# Interface mutations in a nanobody designed against a bacterial monooxygenase

The starting design is a 121-residue nanobody (VHH) modelled against a largely helical surface of a bacterial antibiotic biosynthesis monooxygenase. All structures and binding effects described here are computed, not measured.

Target sequence: MSHAGFARLPEPPYFAVVFSSQRTPGDRGYDEMSSRMAELAMTQPGYLGAESARDQQGFGITVSYWDSLDAIKQWKRHSEHRIAQEFGIAEWYQHYELRIAEVKYAYGKRQG

Starting binder sequence: EVQLVESGGGLVQPGGSLRLSCAASGFTFSDHSLSWVRQAPGKGLEWVATIDDDDDFTDYVDSVKGRFTISRDNAKKSLYLQMNSLRAEDTAVYYCAKTTGFFKPRSFAYRGQGTLVTVSS

The predicted pose of the binder on its target:
């Protein structure tokens, strides 16, 4: 599993993919798959970063950031191929929602 | 109600060809990516091929790449799999499946009853 703190992102605009999910009980290879996909994502054209958290009950949110909608589409295709080829068919989620948004404004508070 | 009905299976010799068809109803066909999956005797389900909904991008498991061609006809609400240069390892029940999601779910719950392909001398 990717364990990220804050992503270091350029000035908007860019795109966010928000993936919210409830894990099935048990691992079922999820940690390995998650780690592999996090590594693969960092090499994809247009990848900007990601932020992720999951609670003890298995509900989690991962936000990945991309410079274009096309980058997201190409990542979707690449990741689906790799997951199907390497991990086959597995049941990792009881429920999930995916949302794609354009980030138009960003601001925050940094330490110091 | 989602319905997917596979056909076109049969007995064929190694090196032969078959064309599988899938008739779909109960959903807006053109809005969904579609896949073929297969189950060899005594084995689990294996993904074979997918065709996307928006630009007909296709993708294949490595073992069939170059031999199988997935296609769709949105007007006829039909999905096809052209299988060439068949090998004994391609023997399986083939299922047509509706697939959704960005990190594709590992469930192909929306699939038909399957059609048997047997590749044998």
């Amino acid at each position: 599993m990717s364990h990220a703190g804050f992503a270091r992102l350029p000035e908007p605009p860019y795109f966010a993919v928000v993936f919210s999910s409830q894990r099935t009980p048990g691992d079922r290879g999820y940690d390995e798959m998650s780690s592999r996909m996090a590594e693969l994502a960092m090499t994809q054209p247009g990848y900007l970063g990601a932020e992720s958290a999951r609670d003890q009950q298995g509900f989690g949110i991962t936000v990945s950031y991309w410079d274009s909608l096309d980058a997201i589409k190409q990542w979707k295709r690449h990741s689906e191929h790799r997951i199907a080829q390497e991990f086959g068919i597995a049941e990792w989620y009881q429920h999930y929602e995916l949302r794609i948004a354009e980030v138009k404004y960003a601001y925050g508070k940094r330490q110091g | 109600e989602v319905q997917l009905v596979e056909s076109g299976g049969g007995l064929v010799q190694p090196g032969g060809s078959l064309r599988l068809s899938c008739a779909a109803s109960g959903f807006t066909f053109s809005d969904h990516s579609l896949s073929w999956v297969r189950q060899a005797p005594g084995k689990g389900l294996e993904w074979v091929a997918t065709i996307d909904d928006d630009d007909d991008f296709t993708d294949y498991v490595d073992s069939v790449k170059g031999r199988f061609t997935i296609s769709r006809d949105n007007a006829k609400k039909s999905l096809y799999l052209q299988m060439n240069s068949l090998r004994a390892e391609d023997t399986a029940v083939y299922y047509c499946a509706k697939t959704t999601g960005f990190f594709k779910p590992r469930s192909f719950a929306y699939r038909g009853q399957g059609t048997l392909v047997t590749v044998s001398s």

Residues are numbered sequentially along each chain, not by an antibody scheme. In the binder's CDR2 loop, Asp52 forms a salt bridge with target Arg77, while Asp54 and Asp55 each pair with target Lys73 and Arg77. Binder Phe57 rests on the same arginine, and Asp59 hydrogen-bonds to target His81. In CDR3, Phe102 and Phe103 occupy a mostly nonpolar patch around target Trp75, and Phe108 meets target Ile89. Framework Trp47 and Asp62 contact target Ala84 and Gln85, respectively.

Every mutation is in the binder, and each design is compared with the parent sequence, the best one up to that point.

## Phe102→Met

Following Phe102→Met, the complex shows greatly impaired predicted binding. The parent's ring lies against target Val17, Ile72, Trp75, Lys76 and Leu98, whereas the mutant cannot be placed reliably. A flexible methionine may fill this broad site less well, at least in the starting arrangement. The parent sequence is retained.

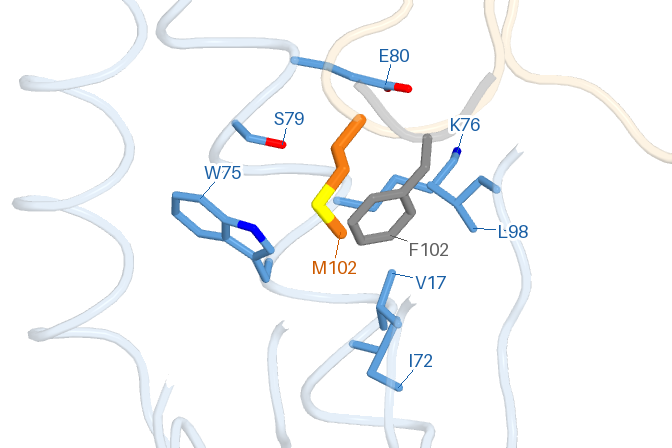
Phe102→Met near target Val17, Trp75, Lys76 and Leu98, with the old side chain gray, the new one orange and target residues blue. The close-ups each come from a single predicted structure, whose polar contacts are dashed; the description keeps to bonds found in a majority of the models.

## Asp59→Asn

The Asp59→Asn design has far lower predicted affinity than the parent sequence. Asp59 touches and hydrogen-bonds to target His81, and the mutant has no dependable pose. Since asparagine is nearly the same size, the carboxylate probably matters. Asp59 stays.

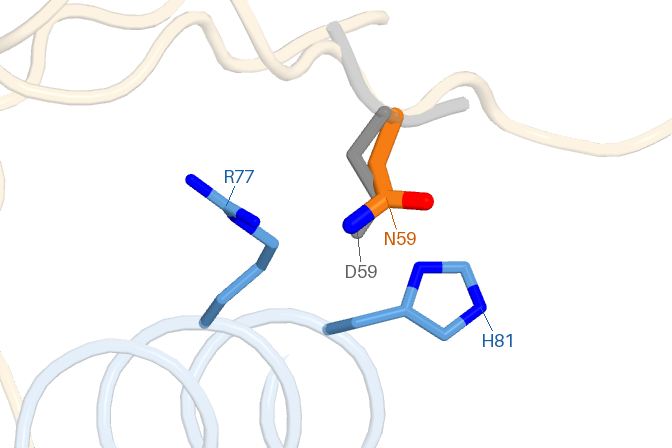
Asp59→Asn beside target Arg77 and His81.

## Asp59→Asn + Arg106→Leu

For Asp59→Asn + Arg106→Leu, the computed binding verdict is strongly unfavorable. The partner of target His81 again loses its charge, and leucine replaces an arginine that only grazes target Ile89. The binder's placement remains uncertain, so the added hydrophobic residue offers no evident rescue. Neither mutation is kept.

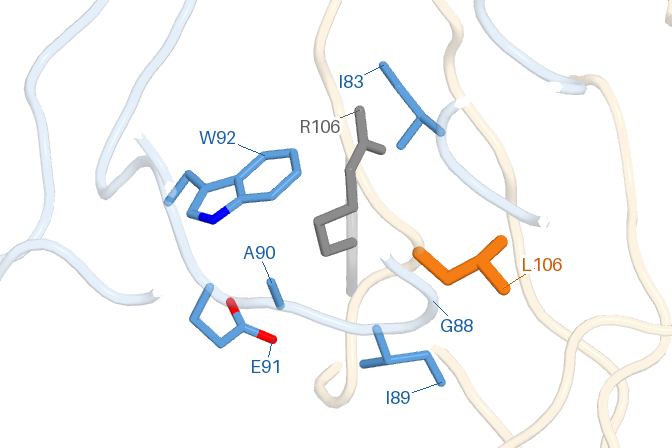
Arg106→Leu near target Ile83, Ile89 and Trp92.

## Gly101→Gln + Phe103→Val

If Gly101→Gln + Phe103→Val is introduced, the binder is predicted to bind much worse. In the parent, Gly101 lightly brushes target Glu80 and Tyr96, and Phe103 lies against target Phe19 and Trp75. No reliable complex emerges for the mutant, which is set aside. Valine may be too short, or glutamine may restrict a loop that needs glycine's flexibility.

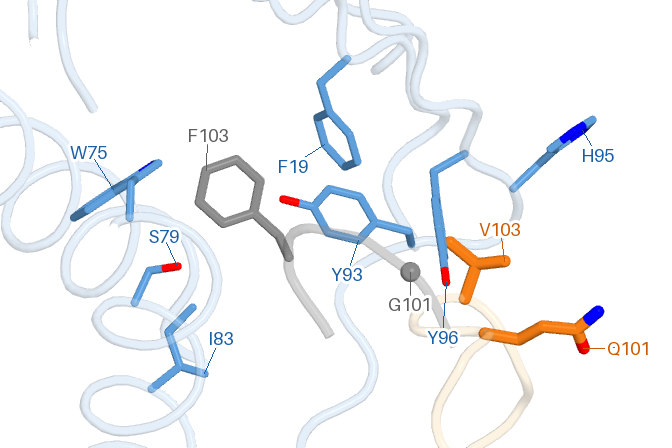
Gly101→Gln + Phe103→Val overlaid on the parent pose, near target Phe19, Trp75 and Tyr96.

## Phe57→Glu

The modelled effect of Phe57→Glu is a large reduction in target engagement. Phe57 rests against target Arg77. Glutamate could in principle pair with that arginine, yet the mutant's position is unresolved, suggesting that a flat packing surface is more useful here than another charge in an already acidic loop. Phe57 remains.

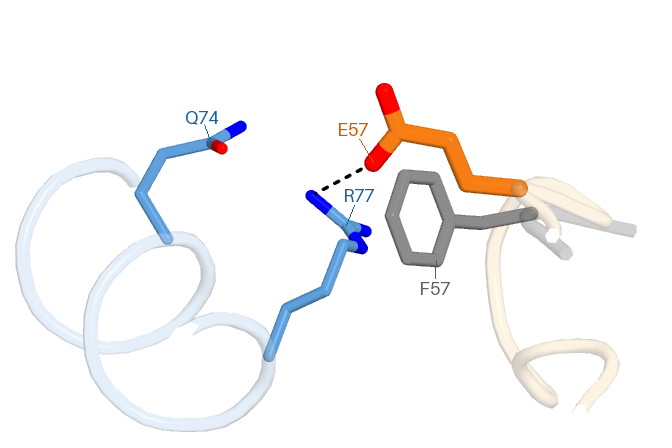
Phe57→Glu beside target Gln74 and Arg77.

## Asp55→Tyr + Arg106→Leu

Given Asp55→Tyr + Arg106→Leu, the binder is expected to bind far worse. Tyrosine cannot reproduce the salt bridges from Asp55 to target Lys73 and Arg77, a plausible cost. However, the design has no trustworthy pose and also replaces the arginine near target Ile89, so the cause is uncertain. The parent stands.

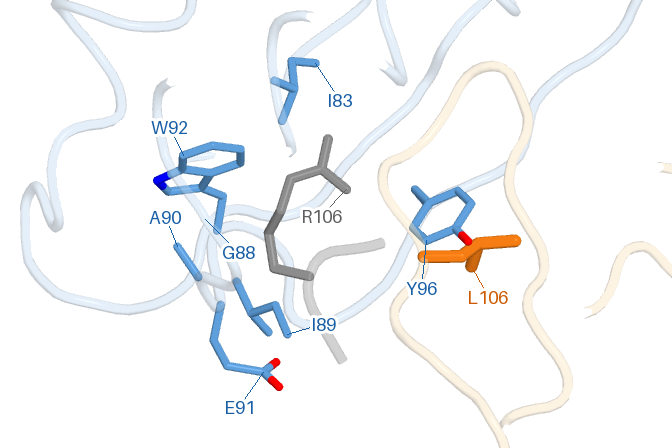
Arg106→Leu overlaid on the parent pose, near target Ile83, Ile89 and Trp92.

## Asp55→Arg + Phe103→Arg

Following Asp55→Arg + Phe103→Arg, predicted binding is severely impaired. One arginine replaces an acid facing target Lys73 and Arg77, and the other replaces a ring against target Phe19 and Trp75. Charge repulsion and charge burial could both contribute, although no credible pose is available to show either. Both mutations are discarded.

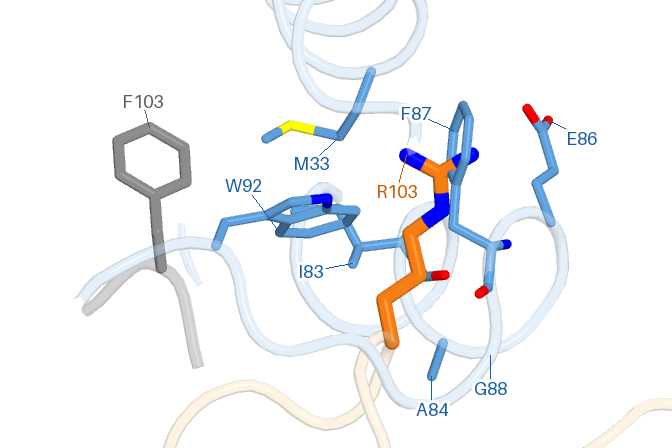
Phe103→Arg overlaid on the parent pose, near target Met33, Ile83 and Trp92.

## Asp54→Thr + Arg106→Val

The Asp54→Thr + Arg106→Val design has much lower computed affinity. Threonine lacks the charge that links Asp54 to target Lys73 and Arg77, while valine shortens the side chain near target Ile89. The complex is poorly defined, and either mutation could be responsible. Neither is carried forward.

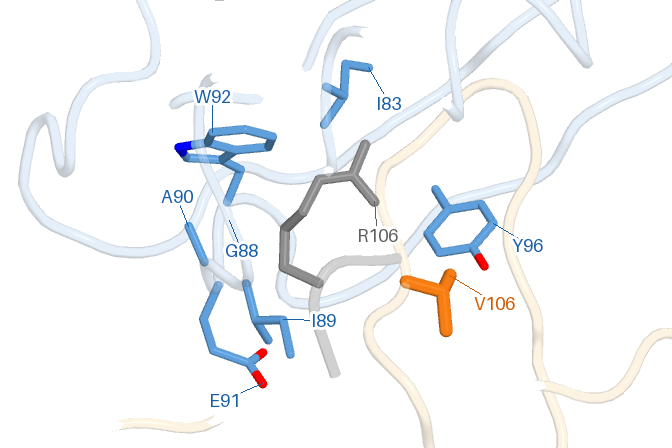
Arg106→Val overlaid on the parent pose, near target Ile83, Ile89 and Trp92.

## Arg106→Ile + Ser107→Phe

For Arg106→Ile + Ser107→Phe, the predicted binding verdict is highly unfavorable. Both original residues make only glancing contact with target Ile89, as Ser107 does with target Ala90. These slight contacts do not explain the decline, and the mutant has no settled placement. The parent is unchanged.

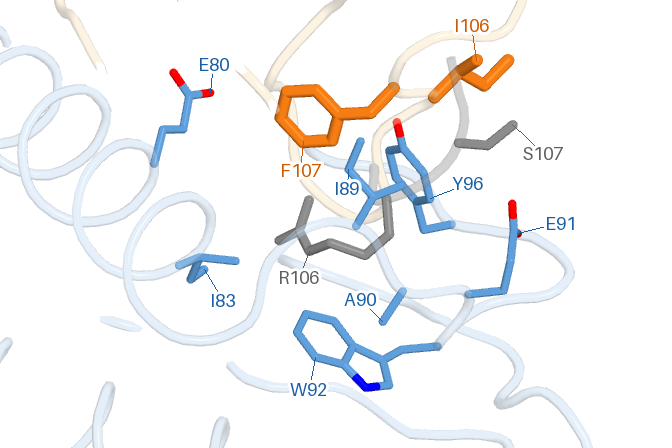
Arg106→Ile + Ser107→Phe overlaid on the parent pose, near target Glu80, Ile89 and Ala90.

## Phe103→Ser + Arg106→Tyr

If Phe103→Ser + Arg106→Tyr is introduced, the binder is predicted to bind worse. Small, polar serine probably forfeits the packing against target Phe19 and Trp75, and a new ring at the position near target Ile89 apparently does not make up for it. The modelled pose is unreliable, and the pair is dropped.

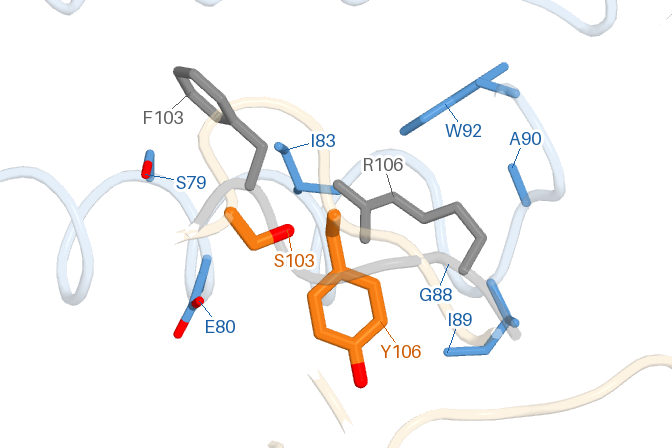
Phe103→Ser + Arg106→Tyr near target Glu80, Ile83, Ile89 and Trp92.

## Phe102→Leu

The computed effect of Phe102→Leu is reduced target engagement. Leucine is hydrophobic but lacks the flat ring that spans the target site from Val17 and Leu98 to Ile72, Trp75 and Lys76. The binder again cannot be positioned with confidence, so shape seems to matter in this parent. Leucine is not adopted.

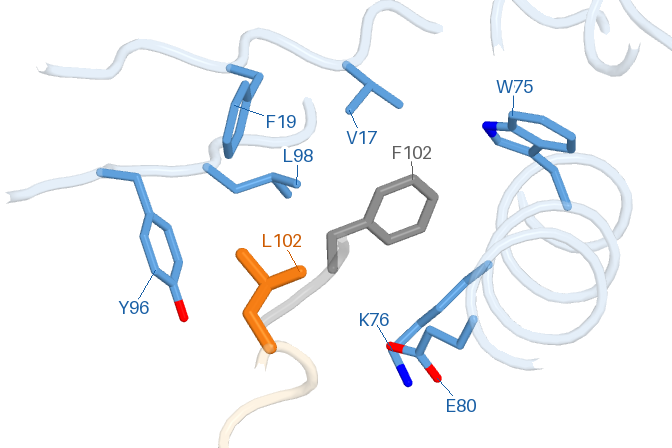
Phe102→Leu overlaid on the parent pose, near target Val17, Trp75 and Leu98.

## Asp52→Glu + Lys104→Tyr

Given Asp52→Glu + Lys104→Tyr, the binder is expected to bind better. The longer Glu52 keeps the salt bridge to target Arg77 and adds one to Lys76, though it approaches the like charge of target Glu80. Lys104 has no persistent contact, whereas Tyr104 lies against target Ile83 and Trp92 and forms a backbone hydrogen bond with Glu80.

Elsewhere, binder Arg106 gains a salt bridge to target Glu80, Asp62 gains a hydrogen bond to target His81, and Phe103 trades target Phe19 for Lys76. Binder Asp54 loses its bridge to target Arg77, and Asp55 its bridge to target Lys73. Longer reach and added aromatic packing may both help, but their contributions cannot be separated. This design becomes the parent sequence.

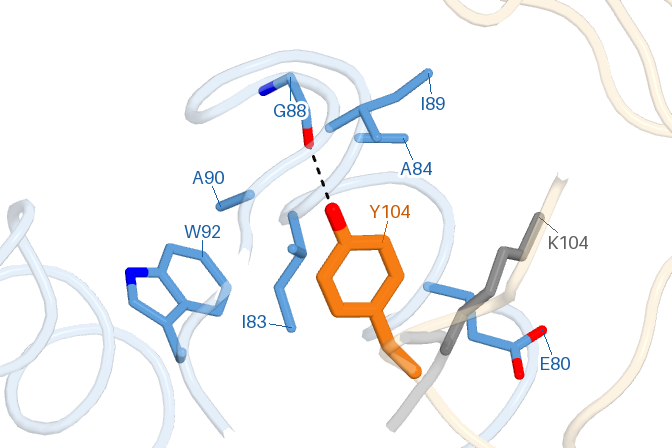
Lys104→Tyr near target Glu80, Ile83 and Trp92.

## Pro105→Val

Following Pro105→Val, the complex shows improved predicted binding. Valine keeps proline's packing against target Tyr93 and Tyr96 and adds Phe19, although a backbone hydrogen bond to Tyr96 disappears. Binder Phe103 gains a backbone hydrogen bond to target Glu80, and Tyr104 reaches target Met37. Releasing proline's backbone constraint may let CDR3 settle more closely onto this nonpolar surface. Val105 joins the parent sequence.

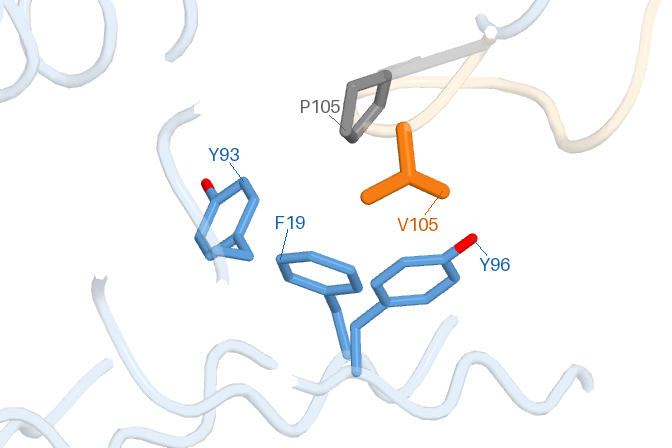
Pro105→Val among target Phe19, Tyr93 and Tyr96.

## Asp59→Glu + Phe103→Gln

The Asp59→Glu + Phe103→Gln design has far lower predicted affinity than its parent. Glutamate lengthens the acid facing target His81, and polar glutamine replaces a ring that now contacts target Trp75, Lys76 and Leu98. Either could spoil the fit, and no dependable pose distinguishes them. Neither is retained.

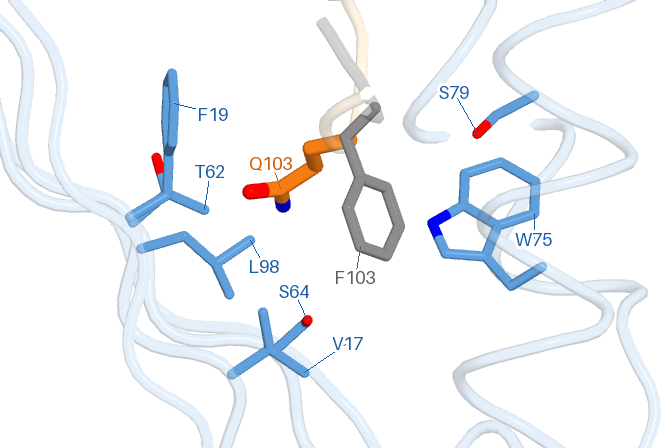
Phe103→Gln near target Val17, Phe19, Trp75 and Leu98.

## Ser33→Glu + Phe102→Met

For Ser33→Glu + Phe102→Met, the computed binding verdict is favorable. Ser33 in CDR1 has no stable contact, but Glu33 forms a salt bridge with target Lys76. It also lies near target Glu80, while binder Glu52 no longer does. Met102 preserves the packing against target Lys76 and Leu98 that Phe102 makes in this parent.

That footprint is narrower than in the starting design, which may explain why methionine is tolerated here despite its earlier cost. The new salt bridge is a plausible source of the gain, but its effect is not isolated. Both mutations enter the parent sequence.

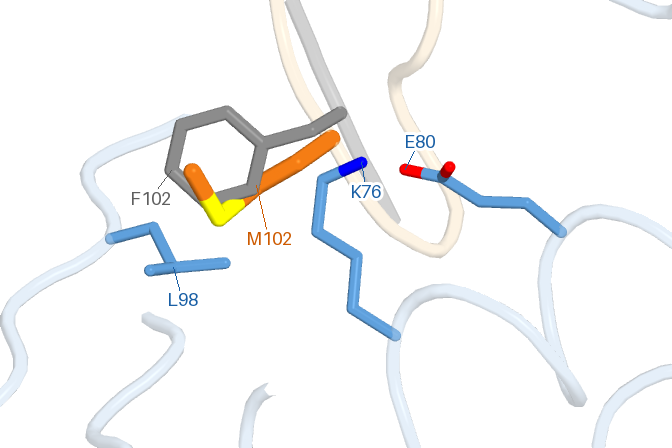
Phe102→Met beside target Lys76, Glu80 and Leu98.

## Glu52→Trp + Asp54→Gln

If Glu52→Trp + Asp54→Gln is introduced, the binder is predicted to bind much worse. Trp52 leans on target Arg77 but loses the salt bridges to Lys76 and Arg77, and Gln54 gives up target Lys73 without finding another partner. Packing alone appears a poor substitute for charge pairing on this basic helix. Both acids stay.

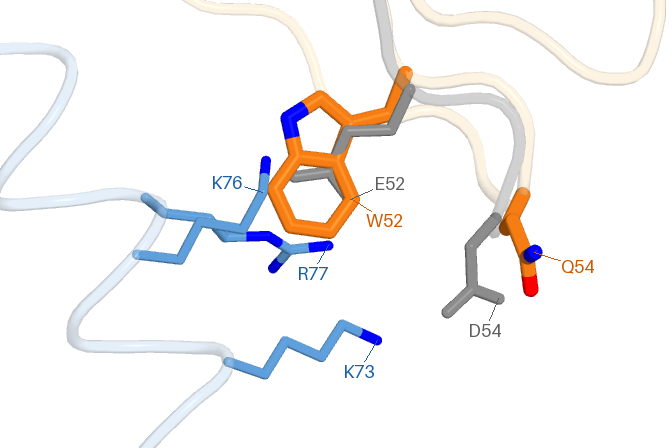
Glu52→Trp + Asp54→Gln facing target Lys73, Lys76 and Arg77.

## Asp59→His + Phe103→Asn

The modelled effect of Asp59→His + Phe103→Asn is sharply reduced target engagement. His59 touches target Arg77 instead of bonding to His81. Asn103 keeps neither the packing against target Trp75, Lys76 and Leu98 nor the backbone hydrogen bond to Glu80. Binder Glu52 and Met102 also lose target Lys76, and Arg106 loses its bridge to target Glu80, suggesting a wider disturbance. The parent is retained.

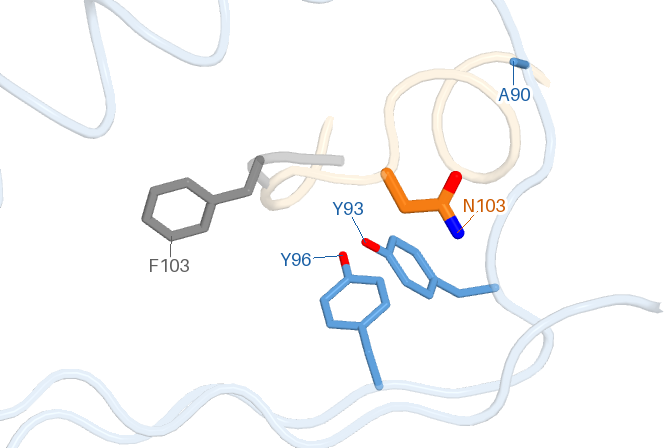
Phe103→Asn near target Ala90, Tyr93 and Tyr96, with the parent overlaid on the new pose.

## Glu52→Arg + Phe57→Tyr

Given Glu52→Arg + Phe57→Tyr, the binder is expected to bind worse. Arg52 loses the salt bridges to target Lys76 and Arg77 and brings a positive charge close to Lys76. Tyr57 rests on target Arg77 as phenylalanine does, so the charge reversal is the likelier cause, though it is not tested alone. Neither mutation is kept.

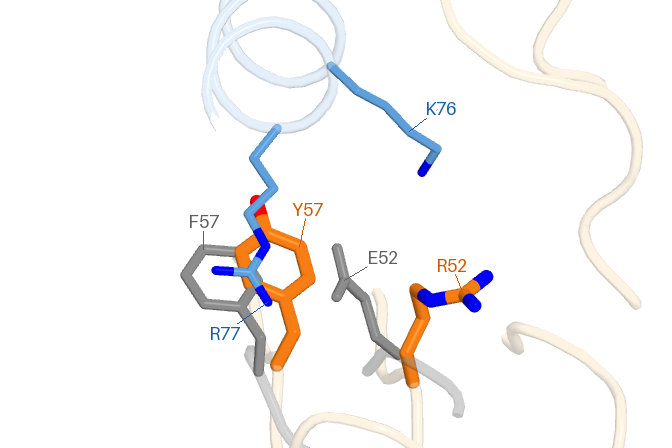
Glu52→Arg + Phe57→Tyr beside target Lys76 and Arg77.

## The resulting design and the target's preferences

The best design carries Ser33→Glu + Asp52→Glu + Phe102→Met + Lys104→Tyr + Pro105→Val. It ranks far above the starting design in predicted binding, and its interface is modelled with confidence.

Final binder sequence: EVQLVESGGGLVQPGGSLRLSCAASGFTFSDHELSWVRQAPGKGLEWVATIEDDDDFTDYVDSVKGRFTISRDNAKKSLYLQMNSLRAEDTAVYYCAKTTGMFYVRSFAYRGQGTLVTVSS

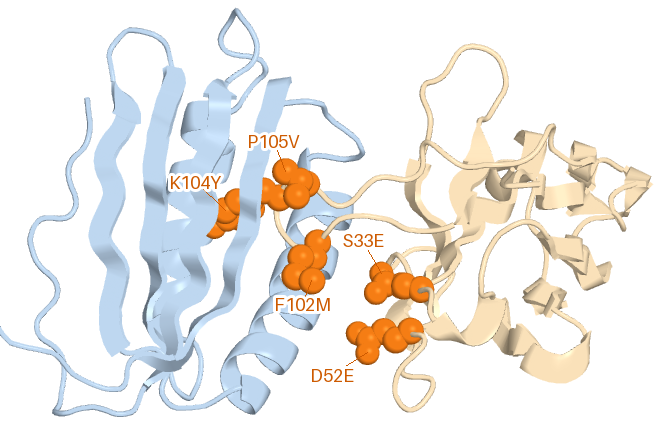
The whole final complex, with the target pale blue, the binder pale orange and side chains that differ from the start as orange spheres.

The predictions favor an acidic binder surface opposite the target's basic helix: Glu33 and Glu52 for target Lys76, Asp54 for target Lys73, and Glu52 and Asp55 for target Arg77. Alongside these, they favor an aromatic ring at binder position 57 against that arginine, and aspartate at 59 for target His81.

In CDR3, they favor mainly hydrophobic packing. Phe103 covers target Trp75, Lys76 and Leu98; Tyr104 now contacts target Phe19, Met33, Met37, Ile83 and Tyr93; and Val105 meets target Phe19, Tyr93 and Tyr96. Binder position 102 depends on context, preferring phenylalanine at the start but accepting methionine in the final combination. Binder Arg106 pairs with target Glu80, although it is never mutated alone.

The predictions disfavor neutralizing or reversing the CDR2 acids, placing an acid at 57, and exchanging Phe103 for a small, polar or charged residue. Much of that evidence comes from paired mutations, so it supports the overall pattern more firmly than any single substitution: acids toward the target's basic helix, and nonpolar side chains toward the aromatic surface beside it.